# Shaping a nanobody against a RusA endonuclease

The target, a bacterial RusA family crossover junction endodeoxyribonuclease: MIEFTIPGEPTGKARPVVTKTGAFTPKKTVLYENLVKTVYSGEILDGFLEANIKAYYAIPKSKPKNKKELMKQGVIRPDKKPDCDNVAKIILDALNGIAYADDKQVVRLTVEKWYSDKPRVEVVLSSVLGRCVFNDH

The starting nanobody: EVQLVESGGGLVQAGGSLRLSCAASGSTDNVNQVGWYRQAPGKQRVVVASIFLGVKINYSNSVKGRFTISRDNAKNTVYLQMNSLKPEDTAVYYCWLEFVDLTRYWGQGTQVTVSS

Predicted complex (target, then binder):
């Protein structure tokens, strides 16, 4: 089990921007992926993996105090972008060649969206039992 | 465009050593990550070693203390020094480069065979 935290507000994988000169990856995506690689300090994981991702979004300053408190307590959840799938994609893509060979090794994925006064993304990577049952190829 | 060519593979007896080389043709300015993977017959490809930002080095637990990854920027070459080789190290070894814009290149692979 390897746990790590990516500081800053959750970022999602952006679609490549297509122009007359070709497609390119947005700078925000490049910067966030490199941040994920920088903060990862765990070992390399082989075999089947599970990923648990908790994305903590900044509490909007414009909300009334009572709603801000409900957000902090987890009663009110984020109903805004980036979506769960895009948060997972940018993190799992960034860890290719760092934490594992290929994110297809991740066979179970949980993503949760929360508010917090400390925006961040918490990630847990775990090995999944079952390799021995399917190891006949 | 960058092309990667691995060399230095071959047949070696258990306990022996090999040094793999991965020569890059083209500019390797702004390389973000370099690494080595291996794939044994009938197995999935696995990470062996990697260097991120020239300073953050990772090894798989199966090779720690036996393998050393390094890079020579002047020669545009990535190395894997493999010592105390075991039959379970038998695989095709691939090098990989990633640039700061996340563009990735793979080598064609070199065979390493360790006999008992």
């Amino acid at each position: 089990m390897i746990e790590f935290t990516i500081p800053g507000e959750p970022t999602g994988k952006a679609r490549p921007v297509v122009t007359k000169t070709g497609a390119f990856t947005p700078k925000k995506t490049v910067l966030y992926e490199n941040l994920v690689k920088t903060v990862y300090s765990g070992e390399i994981l082989d075999g089947f993996l599970e990923a648990n991702i908790k994305a903590y979004y900044a509490i909007p300053k414009s909300k009334p105090k009572n709603k801000k408190e409900l957000m902090k307590q987890g009663v009110i959840r984020p109903d805004k972008k980036p979506d769960c799938d895009n948060v997972a994609k940018i993190i799992l893509d960034a860890l290719n060649g760092i934490a594992y060979a290929d994110d297809k090794q991740v066979v179970r994925l949980t993503v949760e969206k929360w508010y917090s006064d400390k925006p961040r993304v918490e990630v847990v990577l775990s090995s999944v039992l079952g390799r021995c049952v399917f190891n006949d190829h | 465009e960058v092309q990667l060519v691995e060399s230095g593979g071959g047949l070696v007896q258990a306990g022996g050593s090999l040094r793999l080389s991965c020569a890059a043709s083209g500019s390797t300015d702004n390389v973000n990550q370099v690494g080595w993977y291996r794939q044994a017959p009938g197995k999935q490809r696995v990470v062996v070693a990697s260097i991120f930002l020239g300073v953050k080095i990772n090894y798989s637990n199966s090779v720690k203390g036996r393998f050393t990854i390094s890079r020579d920027n002047a020669k545009n070459t990535v190395y894997l020094q493999m010592n105390s080789l075991k039959p379970e190290d038998t695989a095709v070894y691939y090098c990989w480069l990633e640039f700061v814009d996340l563009t990735r290149y793979w080598g064609q692979g070199t065979q390493v065979t360790v006999s008992s």

The site includes a target helix carrying V30, E33, N34, K37 and T38, the loop from Y40 to D46, and the stretch from D93 to A101. Numbering is sequential along each chain, rather than by an antibody scheme. All structures and binding effects here are computed estimates, awaiting experimental confirmation.

Each round mutates the incumbent, the best design so far. Mutations are always in the nanobody, and target residues are identified as such.

## CDR1 and CDR3

Problem: What does N30→G do in CDR1?

Solution: The modelled interaction is essentially unchanged. Neither residue keeps steady contact with the target, and the starting design remains the incumbent.

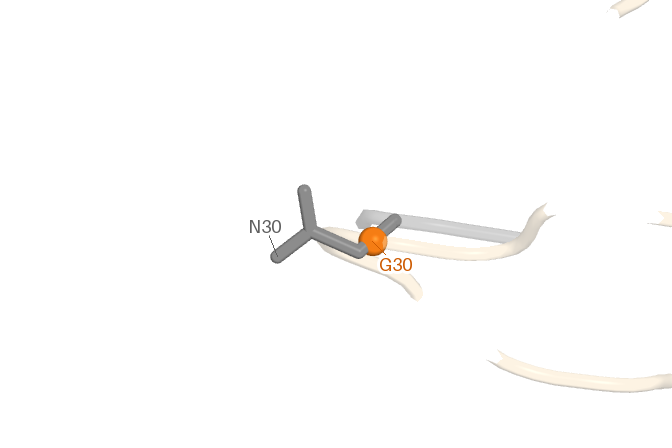
N30→G has no target residue near enough to draw; close-ups show old side chains in gray, new ones in orange and target residues in blue. These views use one predicted model apiece and draw its polar contacts as dashes; a bond that most other predictions lack is treated as absent in the text.

Problem: How does W96→Q fare at the base of CDR3?

Solution: The modelled interaction gets stronger, making this the incumbent. Tryptophan packed against target G97, whereas glutamine makes no lasting contact. However, the nanobody's Q33 gains hydrogen bonds to target K37 and the backbone of target N96. Removing the bulky ring may let its neighbours settle more favorably.

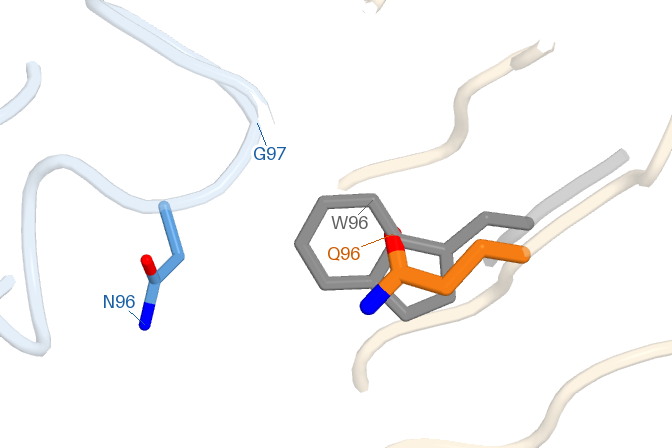
W96→Q beside target N96 and G97.

Problem: What about V100→S + L102→K, both in CDR3?

Solution: Predicted binding holds level, so neither is kept. Position 100 only grazes target V30 either way. Lysine forms a salt bridge with target E33, but gives up leucine's packing on target V30 and sits near the positive target K37. These effects may cancel.

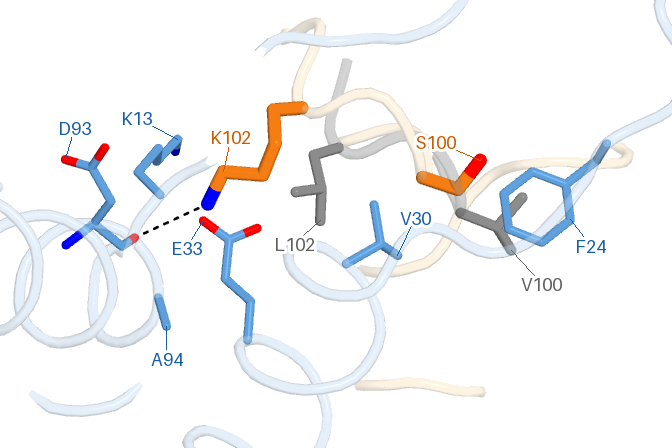
V100→S + L102→K with target V30, E33, D93 and A94.

## CDR2 and its neighbours

Problem: What follows from S50→N + E98→T, in CDR2 and CDR3?

Solution: The modelled interaction becomes far weaker, with no reliable docked arrangement. In the incumbent, S50 hydrogen-bonds to the backbone of target G97, and E98 forms a salt bridge with target K37. Threonine cannot supply that charge and asparagine may fit poorly, but their effects cannot be separated.

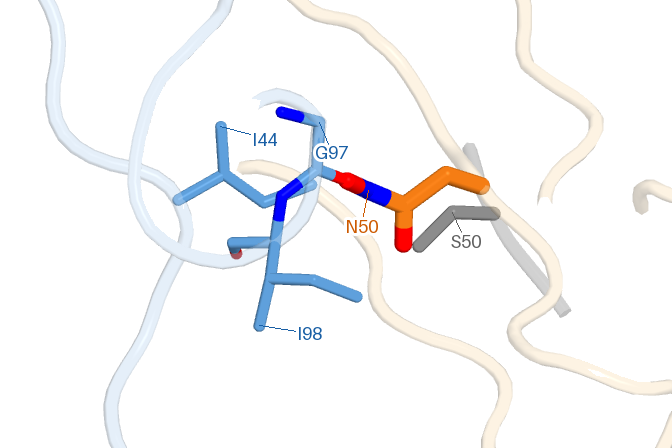
S50→N near target I44, G97 and I98.

Problem: And Q33→K + F52→T, in CDR1 and CDR2?

Solution: Predicted binding drops sharply, and the nanobody cannot be placed with confidence. Q33 hydrogen-bonded to target K37, where lysine could bring repulsion instead. F52 lay against target N34, K37 and T38, a surface threonine is probably too small to cover. Either change could be responsible.

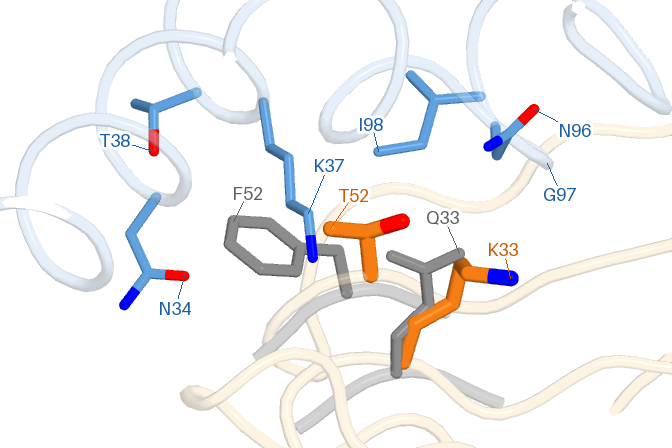
Q33→K + F52→T with target N34, K37, T38 and I98.

Problem: What does F52→H do alone?

Solution: It weakens the modelled interaction. Histidine still rests on target N34 and K37 but loses T38. A smaller, more polar ring seems to cover this helix less well.

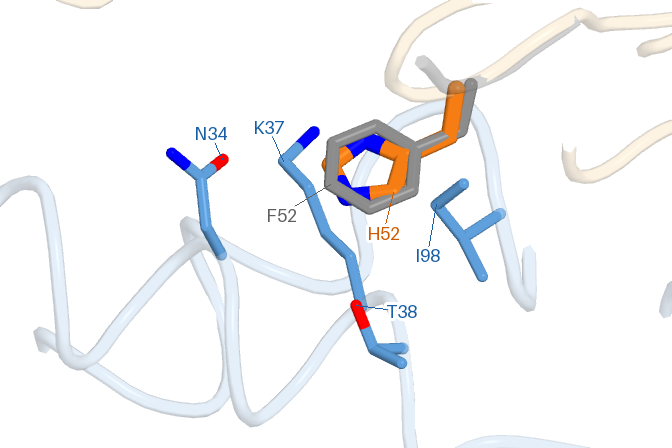
F52→H facing target N34, K37, T38 and I98.

Problem: How does N32→I + S50→N fare, across CDR1 and CDR2?

Solution: The modelled interaction is much weaker, and no trustworthy pose emerges. Isoleucine's side chain cannot reproduce N32's hydrogen bond to target N34, and the serine that bonded to target G97 is gone again. S50→N now appears in both this setback and an earlier one, which is suspicious, although it is never tested alone.

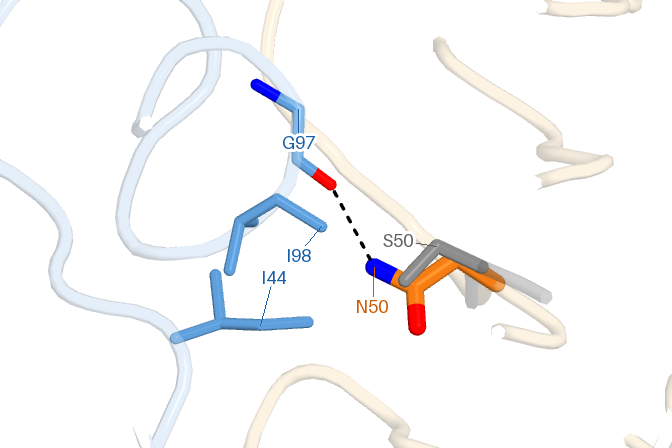
S50→N with target I44, G97 and I98.

Problem: Does Y59→F matter at the end of CDR2?

Solution: Predicted binding barely moves, and the incumbent stays. Both rings merely brush target I44, so the hydroxyl appears dispensable.

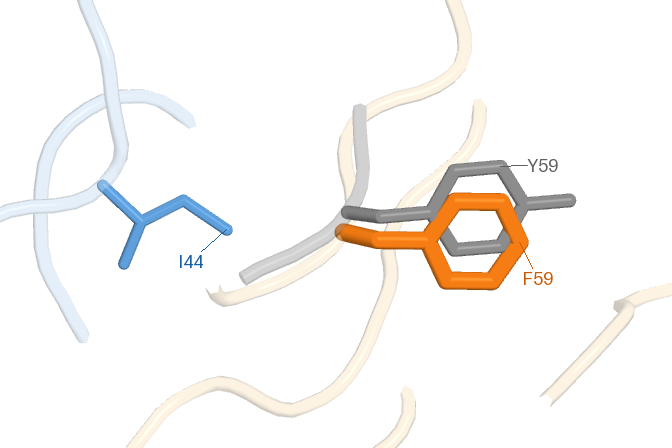
Y59→F beside target I44.

## Along the target's helices

Problem: What happens with R104→H in CDR3?

Solution: The modelled interaction stays about the same, and arginine is retained. It hydrogen-bonds to the backbone of target D93 but lies near the like-charged target K37. Histidine does neither, plausibly shedding a benefit and a cost together.

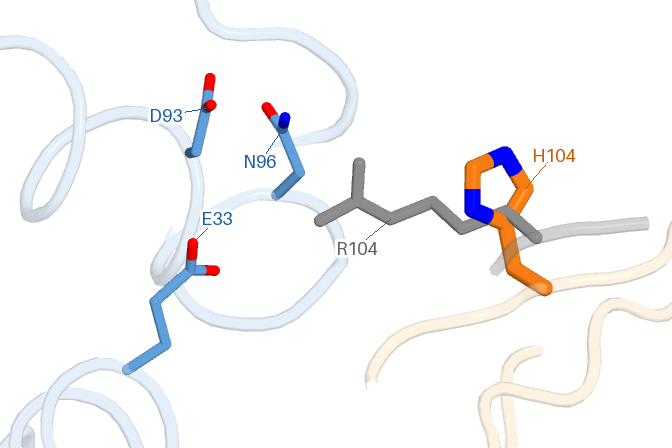
R104→H near target E33, D93 and N96.

Problem: What if CDR3 takes L102→G + R104→G?

Solution: The modelled interaction gets weaker. Both positions lose steady contact, including leucine's packing on target V30 and E33, and new contacts elsewhere do not compensate. Since R104 was replaceable, losing leucine is a plausible cause, though paired glycines could also loosen the loop.

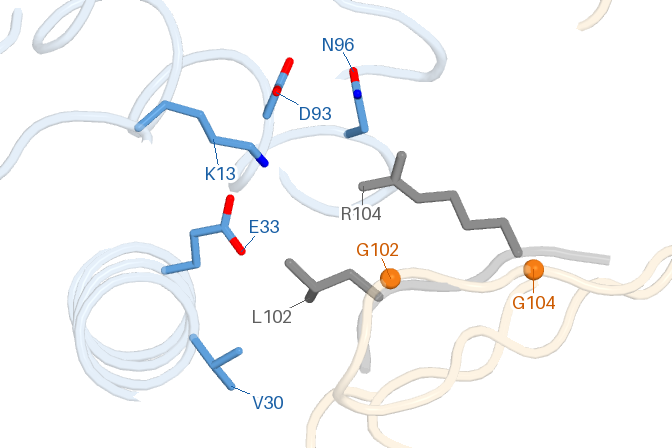
L102→G + R104→G with target V30, E33, D93 and N96.

Problem: How does CDR2 respond to F52→M?

Solution: Predicted binding weakens. Like histidine, methionine reaches target N34 and K37 but misses T38. Hydrophobicity alone appears insufficient, and phenylalanine's broad, flat shape probably matters too.

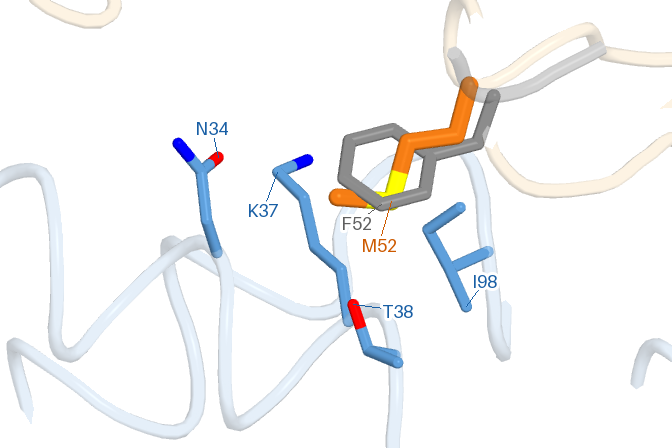
F52→M against target N34, K37, T38 and I98.

Problem: What comes of Q33→R in CDR1?

Solution: The modelled interaction is comparable, so glutamine stays. Arginine packs on target G97 and I98 without glutamine's hydrogen bonds, and the nanobody's S50 loses its bond to target G97. The long side chain's packing may offset those losses.

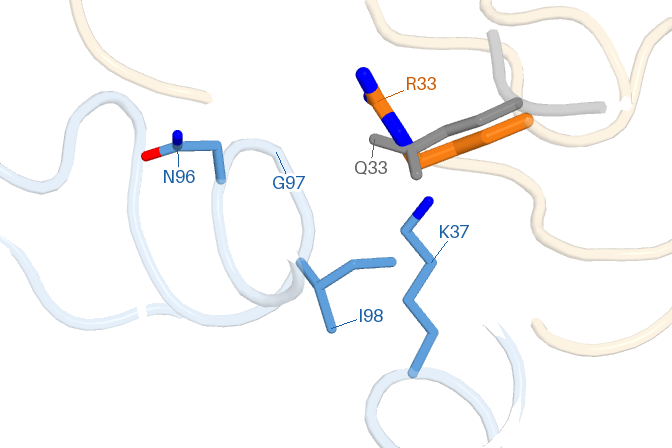
Q33→R with target K37, N96, G97 and I98.

Problem: What does L102→F bring to CDR3?

Solution: There is no clear change in predicted binding, and leucine remains. The ring keeps target E33 and trades V30 for K37 and A94, while the nanobody's R104 gains a salt bridge with target D93. This position seems to accommodate several sizeable side chains.

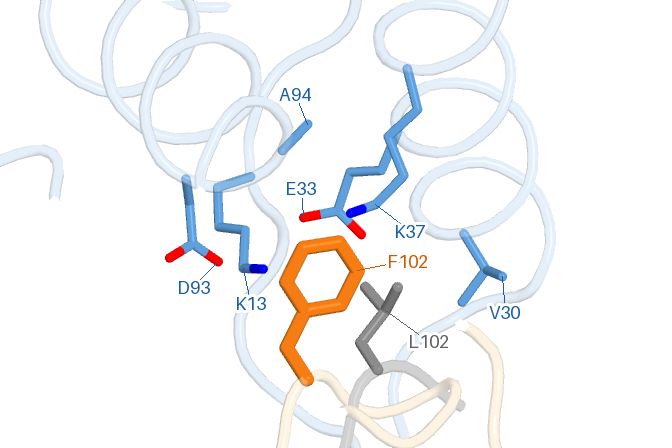
L102→F among target V30, E33, K37, D93 and A94.

## Around the target's loops

Problem: What is the effect of N58→R in CDR2?

Solution: The modelled interaction strengthens, and this becomes the incumbent. Asparagine simply packed on target I44. Arginine lies against target Y40, I44 and I98 and hydrogen-bonds to the backbone of target Y40 and G42. Its long stem probably suits the nonpolar surface while its tip reaches the loop's carbonyls.

Elsewhere, the nanobody's K64 gains a salt bridge with target E43 as its N61 loses a hydrogen bond there. The backbone of its V100 also bonds to target N34.

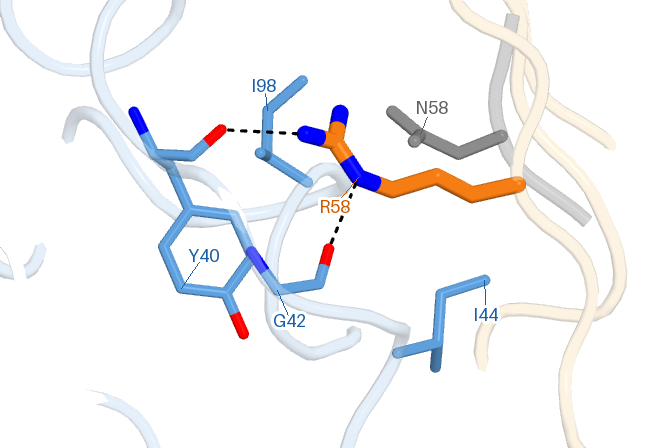
N58→R with target Y40, G42, I44 and I98.

Problem: What about Q33→L + V100→I, in CDR1 and CDR3?

Solution: The modelled interaction gets stronger, and both mutations join the incumbent. Leucine exchanges glutamine's hydrogen bonds for packing on target G97 and I98, a plausible match for a nonpolar side chain. Isoleucine preserves the backbone bond to target N34. The nanobody's N32 regains its bond to that residue, while its R104 loses the one to target D93. Neither mutation can be credited alone.

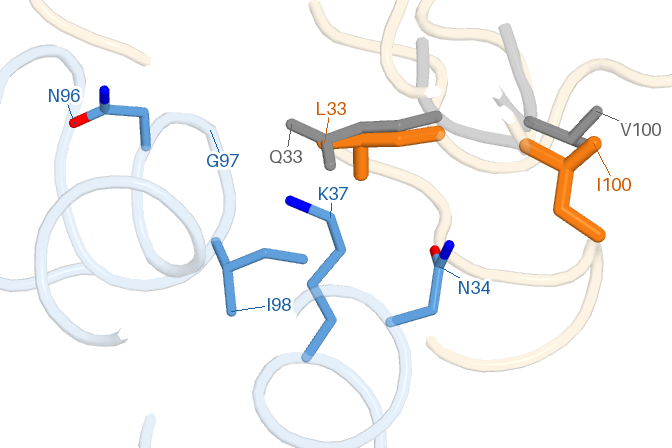
Q33→L + V100→I with target N34, K37, G97 and I98.

Problem: What does L33→G do in CDR1?

Solution: Predicted binding falls, so leucine stays. Packing on target G97 and I98 disappears, as does the bond from the nanobody's S50 to target G97. Position 33 apparently needs enough side chain to reach this loop.

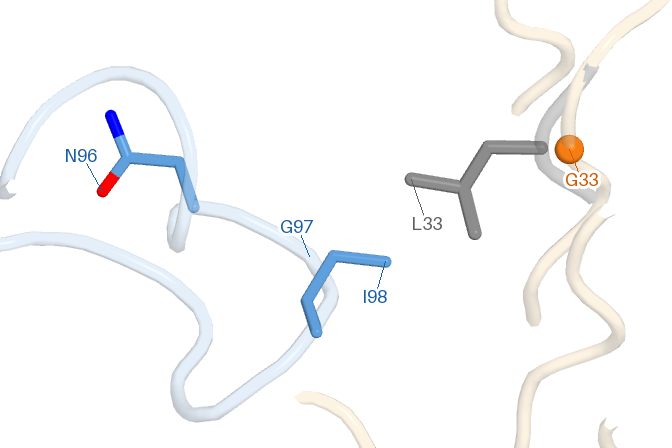
L33→G beside target N96, G97 and I98.

Problem: How does L53→F + R104→H fare, in CDR2 and CDR3?

Solution: The modelled interaction remains much the same, and neither is adopted. Position 53 only skims target T38 with either residue. Histidine removes the positive charge near target K37 but makes no stable contact, and the contacts do not explain why that relief brings no gain.

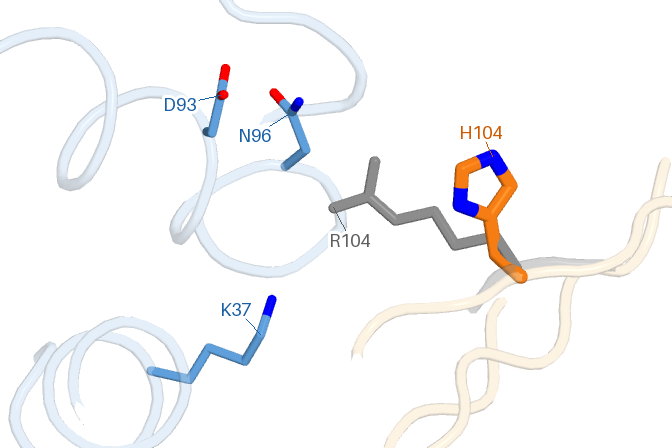
R104→H near target K37, D93 and N96.

## What this target wants

The best design carries Q33→L + N58→R + W96→Q + V100→I. Its modelled interaction is far stronger than the starting design's, and its interface is confidently predicted.

Its sequence: EVQLVESGGGLVQAGGSLRLSCAASGSTDNVNLVGWYRQAPGKQRVVVASIFLGVKIRYSNSVKGRFTISRDNAKNTVYLQMNSLKPEDTAVYYCQLEFIDLTRYWGQGTQVTVSS

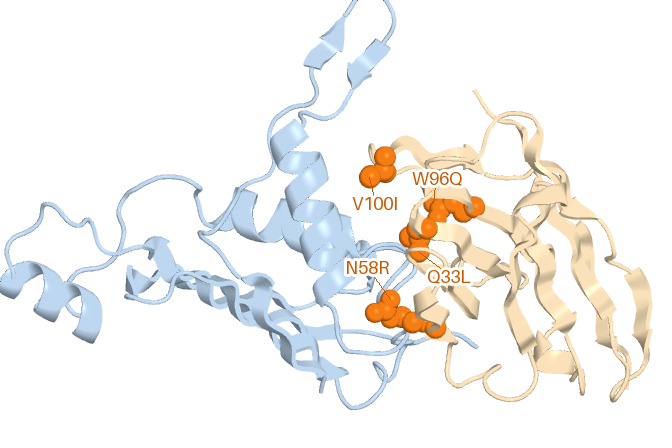
The final complex, with the target in pale blue, the nanobody in pale orange and mutated side chains as orange spheres.

The predictions favor phenylalanine at nanobody position 52 to cover the target helix around K37 and T38, and arginine at 58 to combine packing with backbone hydrogen bonds in the target's Y40 loop. Position 33 suits a substantial side chain such as leucine against target G97 and I98, while 96 does better with glutamine than tryptophan.

The favored design also keeps the nanobody's polar N32, small S50 and acidic E98, paired with target N34, G97 and K37 respectively, although these were only mutated alongside other positions. Its L102 packs on the target helix, and its framework Y37 and V47 rest against target A101.

Nanobody positions 30, 53, 59 and 104 look tolerant of the substitutions tried. The predictions argue against histidine or methionine at 52, glycine at 33, glycines at both 102 and 104, and, less certainly, asparagine at 50.